Editing a minibinder against a HIT domain protein

The binder covered a helix near the target's C-terminus and the loops beside it, a surface mixing charged and polar side chains with some hydrophobic ones. The target was a HIT domain-containing protein from the unclassified Microgenomates group, and the sequence used may be just one domain of it.

Target: MKQCPFCQIVNKQIPALTVYEDRDFMAFLDIYPKVYGHTLVIPKKHYRWVYDVKPYTKYWQLARQIGLAALRAFNARWISFMTVGEEVPHAHIHVLPRTEADHQPAVVNFSKIVKLSRNQLKAIAIRLKQEMGGV

Starting binder, 94 residues: GPSSAEASEKAARALAKLRKLIYLIIAEEEGDEEWEEDEESFESFFSFAANNIVKPPWVSDFEKKGDKLTLTVAYFLPGSSEIQTAELELTKKR

Computed backbone of the complex, before any changes:
């Protein structure tokens, strides 16, 4: 039986700061963000690798939509997308809103965490949700 | 701005979005409790923002202490990439 933390989030066994959810996918904030607005996009079904996820095109379209929402929500200057896959063995796309002042190199340093409080993260999630719903 | 009427309408829409966001946060965190806006902080920021913002401001943080709720509003000034902040206060009614 899988005790994957992302499966536990999908099953509501672990809380998450959810930005988007539909039948196939979920997006929520990384609580150890490497940049402001760092969001994870996952399939609800447990796939090990991003390239196995179905429906594949809709998965990446959602990641794009989250990135565009962050551009509007926080005035990010560009979006980096990364798939790493070592930390949690459940497919996930990192959506990384970038600015010139974010102090991250071109390849985001995953050891460098932005310190944001619980309430700051909640406010970010609510703002991104607003942009995803068109309010 | 160059067109006073267009700038005023755009600022009004941006500030309406901010007010909606404030009350979404209050609803999610405080439920049905009623909160009274602090007139000084709200009028000060909204008057300033009506003439100075170019993009919608947003809430970047909030903190409740007793019957007081403080919201940190983030915004940009024209021609600057530096995030500015202001505080809005509310007090619990009842």
């Amino acid at each position: 039986m899988k005790q994957c933390p992302f499966c536990q989030i999908v099953n509501k066994q672990i809380p998450a700061l959810t930005v988007y959810e539909d039948r196939d996918f979920m997006a929520f904030l990384d609580i150890y963000p490497k940049v402001y607005g760092h969001t994870l996009v996952i399939p609800k079904k447990h796939y090990r690798w991003v390239y196995d996820v179905k429906p594949y095109t809709k998965y990446w379209q959602l990641a794009r939509q989250i990135g565009l929402a962050a551009l509007r929500a926080f005035n990010a200057r560009w979006i980096s997308f990364m798939t790493v896959g070592e930390e949690v063995p459940h497919a996930h796309i990192h959506v990384l809103p970038r600015t010139e002042a974010d102090h991250q190199p071109a390849v985001v340093n995953f050891s460098k965490i932005v310190k944001l409080s619980r309430n700051q993260l909640k406010a970010i999630a609510i703002r991104l949700k607003q942009e995803m719903g068109g309010v | 701005g160059p067109s006073s009427a267009e700038a005023s309408e755009k600022a009004a829409r941006a500030l309406a979005k901010l007010r909606k966001l404030i009350y979404l946060i209050i609803a999610e965190e405080e439920g049905d409790e009623e909160w009274e806006e602090d007139e000084e902080s709200f009028e000060s920021f909204f008057s300033f923002a009506a003439n100075n913002i170019v993009k919608p401001p947003w809430v970047s943080d909030f903190e409740k202490k007793g019957d007081k709720l403080t919201l940190t509003v983030a915004y940009f000034l024209p021609g600057s990439s530096e995030i500015q902040t202001a505080e809005l206060e509310l007090t619990k009614k009842r």

Every structure and binding outcome here came from a model, and none was measured. The binder presented its first helix, its second strand and nearby loops to the target. A script chose the edits, all on the binder, and each variant was built from the running best and compared with it.

1. With E28K+D61I in place, the target was predicted to be engaged far worse than by the starting design. E28, on helix 1, had rested against the target's I126, and D61, on strand 2, against its Q120. The variant could not be placed reliably. Losing acids and adding a lysine may have suited this lysine-bearing target helix poorly, though either edit could have been responsible.

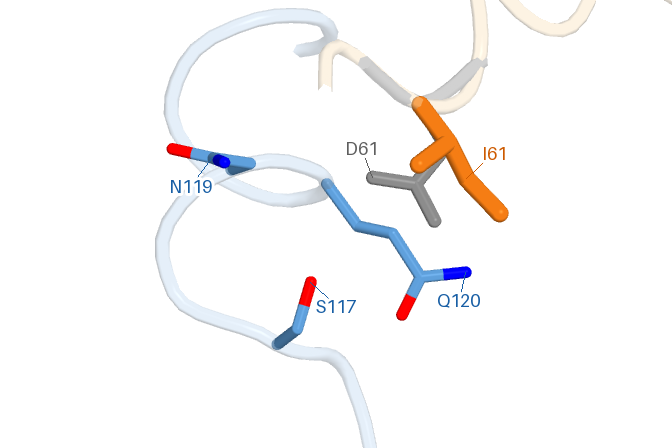
D61I laid onto the earlier design's pose near the target's S117, N119 and Q120, with the old side chain gray, the new one orange and target residues blue. Each close-up shows one of several predicted models, with close polar atoms joined by dashes; some don't hold up in repeat predictions, and the text doesn't count them.

2. Following D61E+F62Y, predicted binding was worse than for the running best. Next to D61 on strand 2, F62 had lain against the target's N119, K122 and A123, with a backbone hydrogen bond to N119. The edits added only a methylene and a hydroxyl, yet the pose became uncertain, perhaps a sign of little spare room.

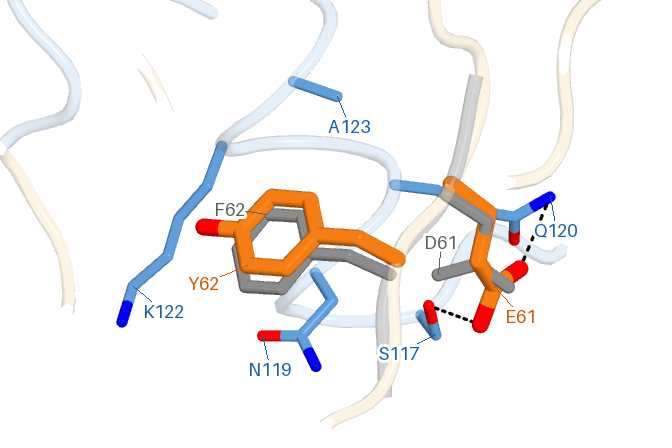
F62Y and D61E with the target's S117, N119, Q120, K122 and A123.

3. The pair K20E+K55Q was predicted to outperform the running best by a wide margin, and was carried forward. On helix 1, K20 had made no lasting contact, whereas E20 hydrogen-bonded to the target's Q130. In the loop, Q55 leaned on the target's N75 as K55 had. A carboxylate is a good acceptor for a glutamine amide, so the new bond was a plausible cause, though shedding positive charge may also have helped.

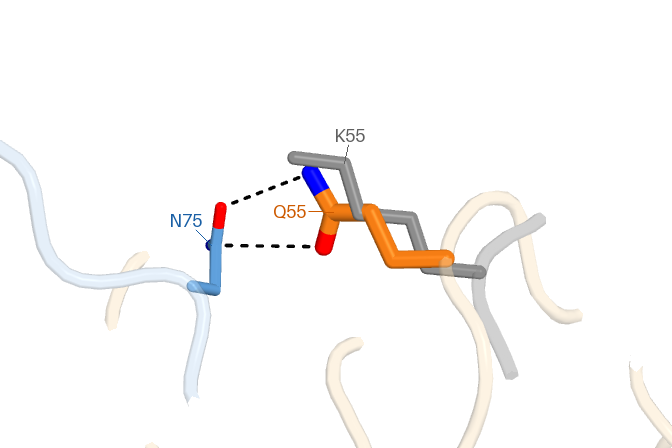
K55Q beside the target's N75.

4. As for W58R+I83P, predicted binding suffered badly. W58, on strand 2, had hydrogen-bonded to the target's Y36 and nestled against its F74 and R127, while I83 sat in a loop without regular contact. No dependable pose emerged. Arginine would have replaced a broad aromatic surface with a positive charge near the target's R127, and proline may have strained the loop.

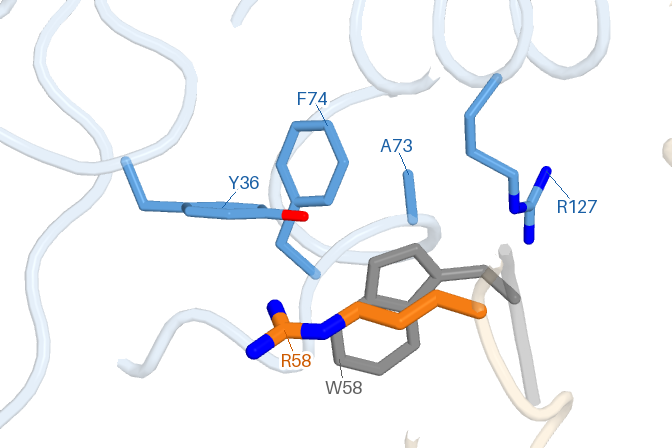
W58R with the target's Y36, A73, F74 and R127.

5. With K17L+F62E in place, modelled engagement was far worse than for the running best. K17, on helix 1, had formed a salt bridge with the target's E131 and a backbone hydrogen bond with its Q130, despite lying near the like-charged R127. The new pose was unresolved, but leucine cannot form that bridge, and glutamate lacks the ring that F62 had laid over the target's A123.

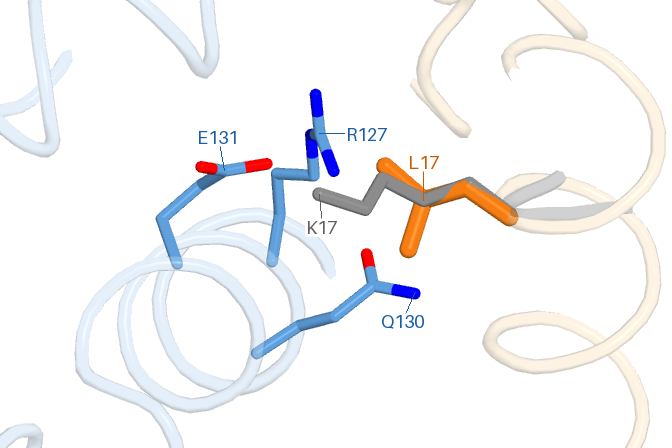
K17L laid onto the earlier design's pose, with the target's R127, Q130 and E131.

6. Following I25W+S60F+D61L+F62H, the target was expected to be bound far worse than by the running best. I25, on helix 1, had met the target's I126, and S60 had just brushed its Y36, Q120 and A123. The model found no convincing placement. Large rings at 25 and 60 may have crowded the interface, while the contacts of D61 and F62 were disturbed at the same time.

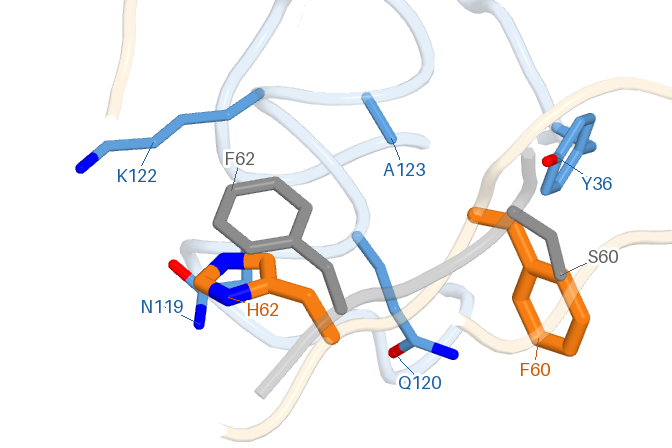
S60F and F62H laid onto the earlier design's pose, with the target's Y36, N119, Q120, K122 and A123.

7. The set K17S+Q55L+P56Q+F62N was predicted to underperform the running best severely. In the loop, Q55 had rested on the target's N75 and P56 had grazed its R127. The variant's position was uncertain. Serine was probably too short and neutral to replace K17 opposite the target's E131, asparagine offered less surface than F62, and losing proline may have loosened the loop.

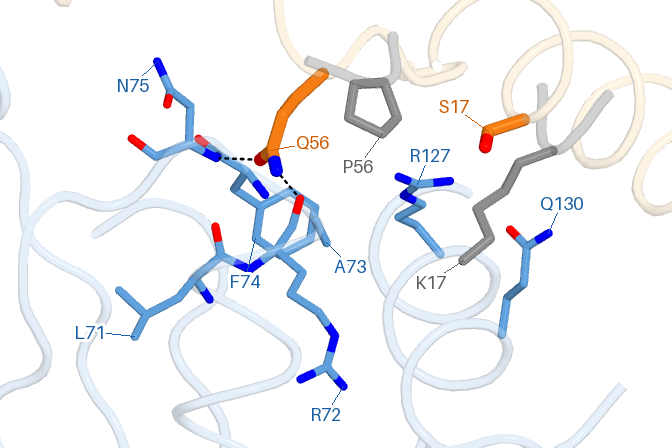
K17S and P56Q with the target's L71, R72, A73, F74, N75, R127 and Q130.

8. In the case of F62Y+F76K, predicted binding declined. Y62 kept phenylalanine's contacts with the target's N119, K122 and A123, including the backbone hydrogen bond. Loop residue F76 had lain against the target's N75, which K76 scarcely reached. That suggested a flat ring covered the asparagine better than a flexible lysine, although a cost from Y62 could not be excluded.

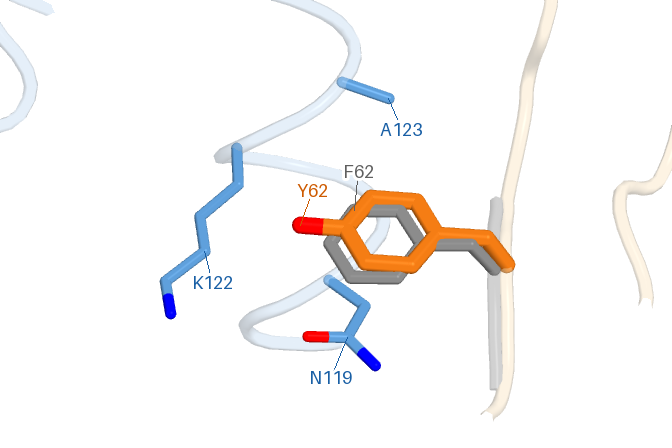
F62Y with the target's N119, K122 and A123.

9. With L24T+W58Y+V59A+F62Y in place, computed engagement fell far below the running best. L24, on helix 1, had leaned on the target's Q130, and V59, on strand 2, had skimmed its A123. No trustworthy pose remained. The edits at 24, 58 and 59 all shrank side chains, so lost surface was a likely factor, and tyrosine may not have spanned the target's Y36, F74 and R127 as tryptophan had.

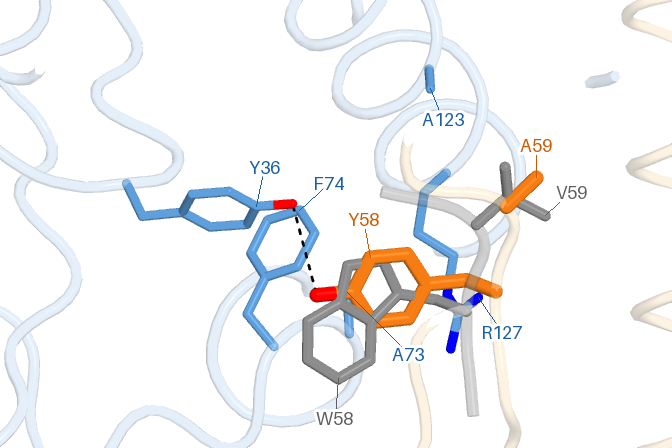
W58Y and V59A with the target's Y36, A73, F74, A123 and R127.

10. Following Q55T+D61N+K64R, the target was predicted to be bound better, and this became the running best. T55 stayed against the target's N75 and N61 against its Q120, while position 64 on strand 2 remained out of regular contact. These contacts did not explain the gain, but they showed that a neutral side chain of aspartate's size could serve at 61.

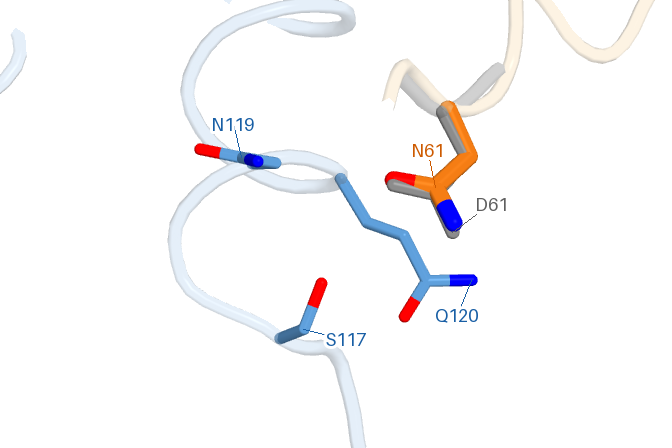
D61N with the target's S117, N119 and Q120.

11. The pair S41T+I83K was predicted to outperform the running best, and was kept. Neither position 41, on helix 2, nor position 83, in a loop, touched the target consistently before or after. An effect on the binder's own fold or surface charge was possible, but the contacts gave no explanation.

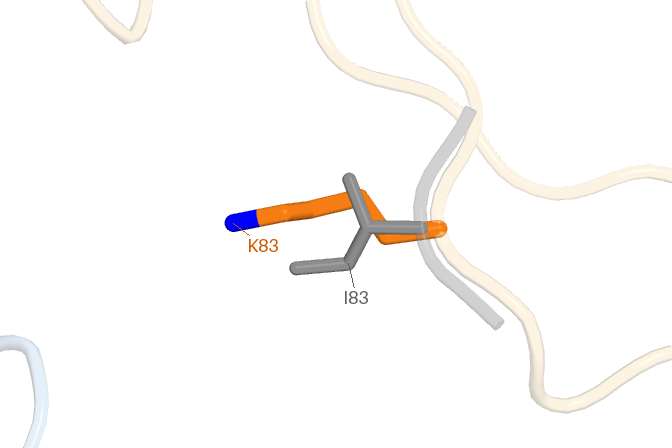
I83K, with no target residue close enough to be drawn.

12. As for E20H+S60D+F62G+E63Q, expected binding suffered heavily. E20 had hydrogen-bonded to the target's Q130, and on strand 2, S60 and E63 had made only glancing contacts, the latter with the target's N119. The model could not settle on a pose. Glycine removed the whole F62 side chain and tends to destabilize strands, which may have compounded the loss of the carboxylate at 20.

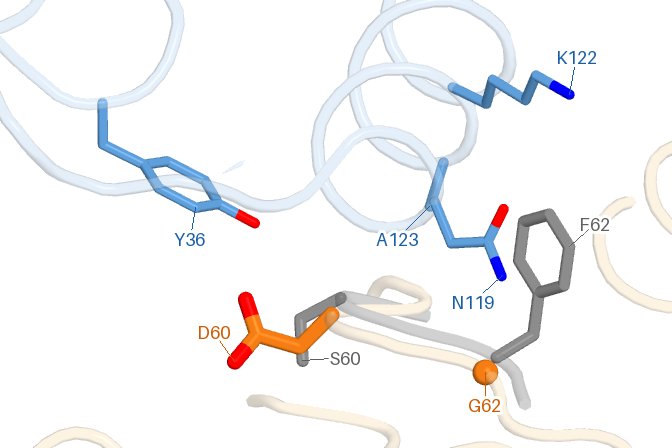
F62G and S60D laid onto the earlier design's pose, with the target's Y36, N119, K122 and A123.

13. With E30L+V54T+T55R+F76Y in place, modelled engagement was better than for the running best, and all four edits were carried forward. Positions 30 (helix 1) and 54 (loop) had no regular contact either way. R55 and Y76 both stayed against the target's N75. A hydrogen bond that T55 had by then made to N75 disappeared, but the binder's unedited P56 gained a backbone hydrogen bond to it. The loop may have seated better, though no single edit could be credited.

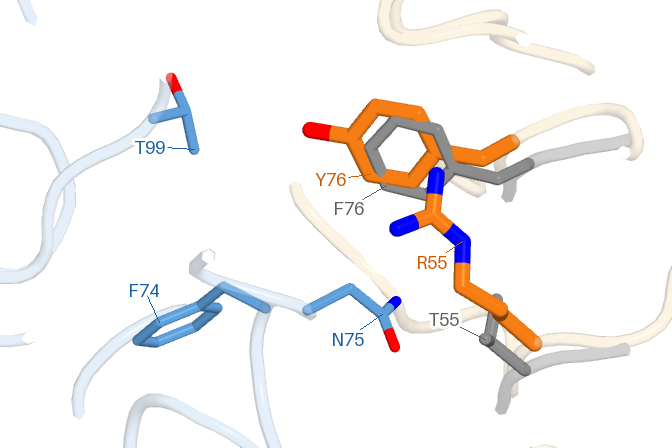
F76Y and T55R with the target's F74, N75 and T99.

14. Following E28D+V59T, predicted binding was far worse than for the running best. By now E28 both rested on the target's I126 and formed a salt bridge with its K129, while V59 only grazed its A123. The pose became unreliable. Aspartate kept the charge but shortened the reach, and is less favorable in helices. Together with variant 1, this hinted that position 28 needed both length and negative charge.

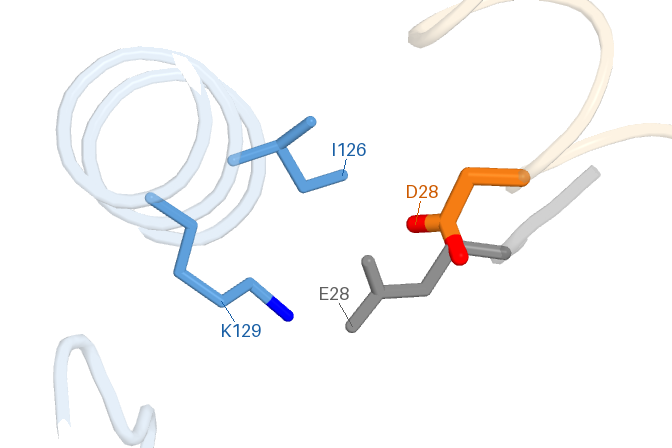
E28D laid onto the earlier design's pose, with the target's I126 and K129.

15. The pair E29R+K83D was predicted to underperform the running best greatly. E29, on helix 1, had lain along the target's K122 in a salt bridge, and K83 had come to brush its Y36. No credible placement was found. Both edits reversed a charge, and arginine at 29 would probably have repelled the lysine that glutamate had attracted.

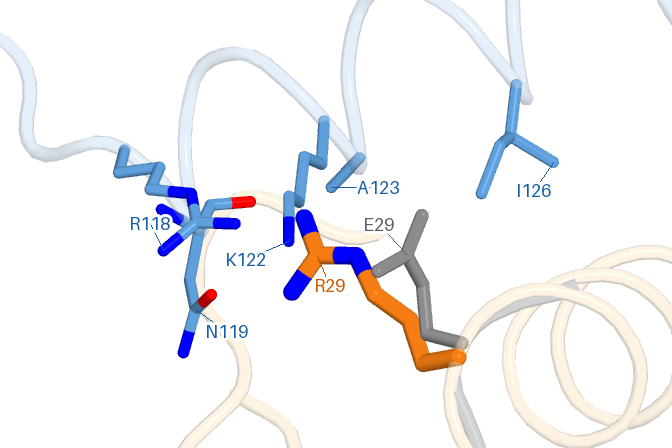
E29R laid onto the earlier design's pose, with the target's R118, N119, K122, A123 and I126.

16. In the case of I25L+K83D, computed binding worsened. L25 kept the contact with the target's I126 and also reached its A123. D83 grazed the target's F74 and N75 instead of Y36, and R55 gained a hydrogen bond to the backbone of the target's L71. However, P56 lost its bond to the target's N75, W58 no longer pressed against Y36, and F62 came away from A123. The new contacts apparently did not repay those losses.

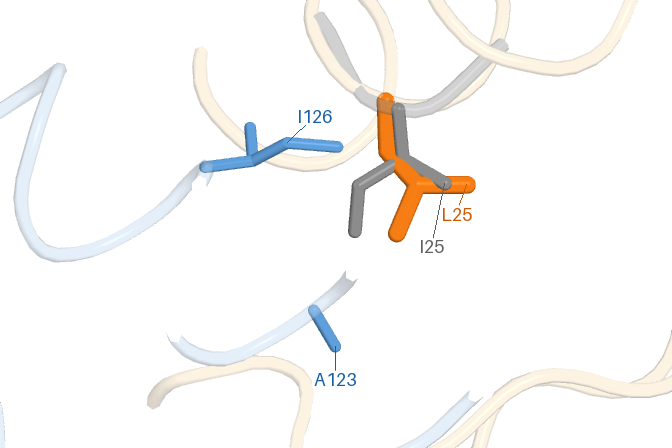
I25L with the target's A123 and I126.

17. With E20R+L24V+E29R+E63D in place, the target was predicted to be engaged far worse than by the running best. On helix 1, E20 had bonded to the target's Q130, L24 had covered its Q130 and V135, and E29 had paired with its K122. E63 had been marginal. The pose was doubtful, plausibly because two acids became arginines facing a basic helix while valine shortened the reach at 24.

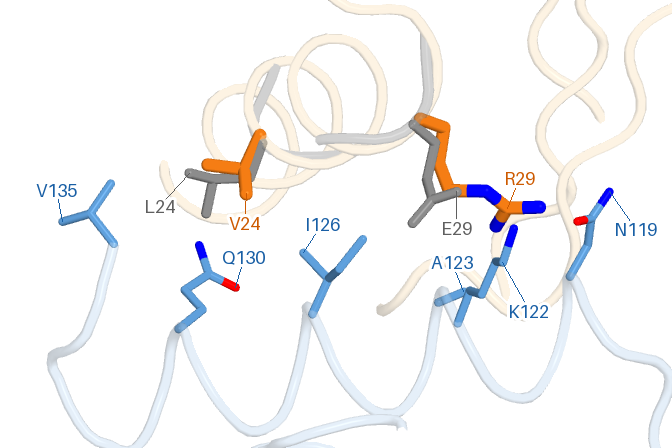
E29R and L24V laid onto the earlier design's pose, with the target's N119, K122, A123, I126, Q130 and V135.

18. Following L24W+F62H, expected binding was far worse than for the running best. The variant could not be positioned with any certainty. Tryptophan may have been too bulky where L24 had met the target's Q130 and V135, and histidine was a smaller, more polar cover than F62 for its N119, K122 and A123.

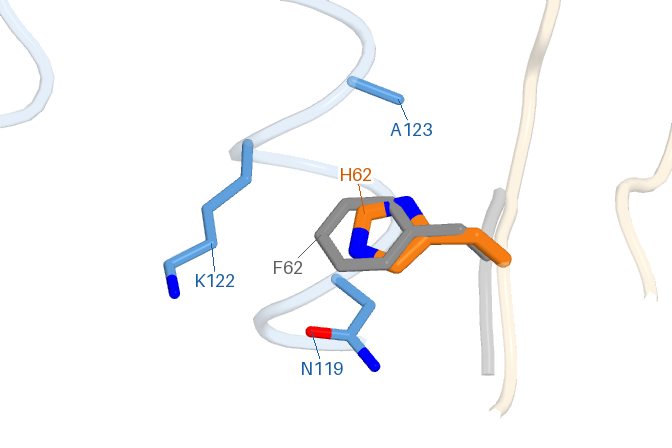
F62H with the target's N119, K122 and A123.

The overall best was variant 13, which differed from the start by K20E+E30L+S41T+V54T+K55R+D61N+K64R+F76Y+I83K. It was predicted to bind far better than the starting design, with a confidently modelled interface.

Final binder: GPSSAEASEKAARALAKLRELIYLIIAEELGDEEWEEDEETFESFFSFAANNITRPPWVSNFERKGDKLTLTVAYYLPGSSEKQTAELELTKKR

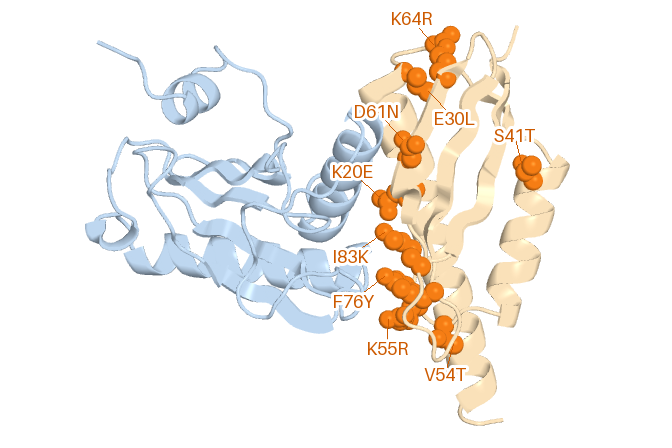
The final complex, with the target pale blue, the binder pale orange and side chains that differ from the start as orange spheres.

Since edits always came in groups, the preferences at individual positions were inferences. On the binder's helix 1, the predictions favored medium-sized aliphatic side chains, with L21, L24 and I25 covering the target's stretch from I126 to V135. Around them they favored matched polar partners: K17 for the target's E131, E20 for Q130, and full-length glutamates at 28 and 29 for K129 and K122.

On strand 2, the predictions favored tryptophan at 58 against the target's Y36, F74 and R127, a compact polar residue at 61 beside Q120, and phenylalanine at 62 over N119, K122 and A123. Every variant that replaced W58 or F62 was predicted to bind worse, even with tyrosine. Near the target's N75, the favored designs kept P56 and an aromatic ring at 76, and accepted several polar side chains at 55. The things to avoid, by these predictions, were positive charges at 20, 28 and 29, loss of the lysine at 17, bulky rings at 24, 25 and 60, and shorter side chains at 24 and 28.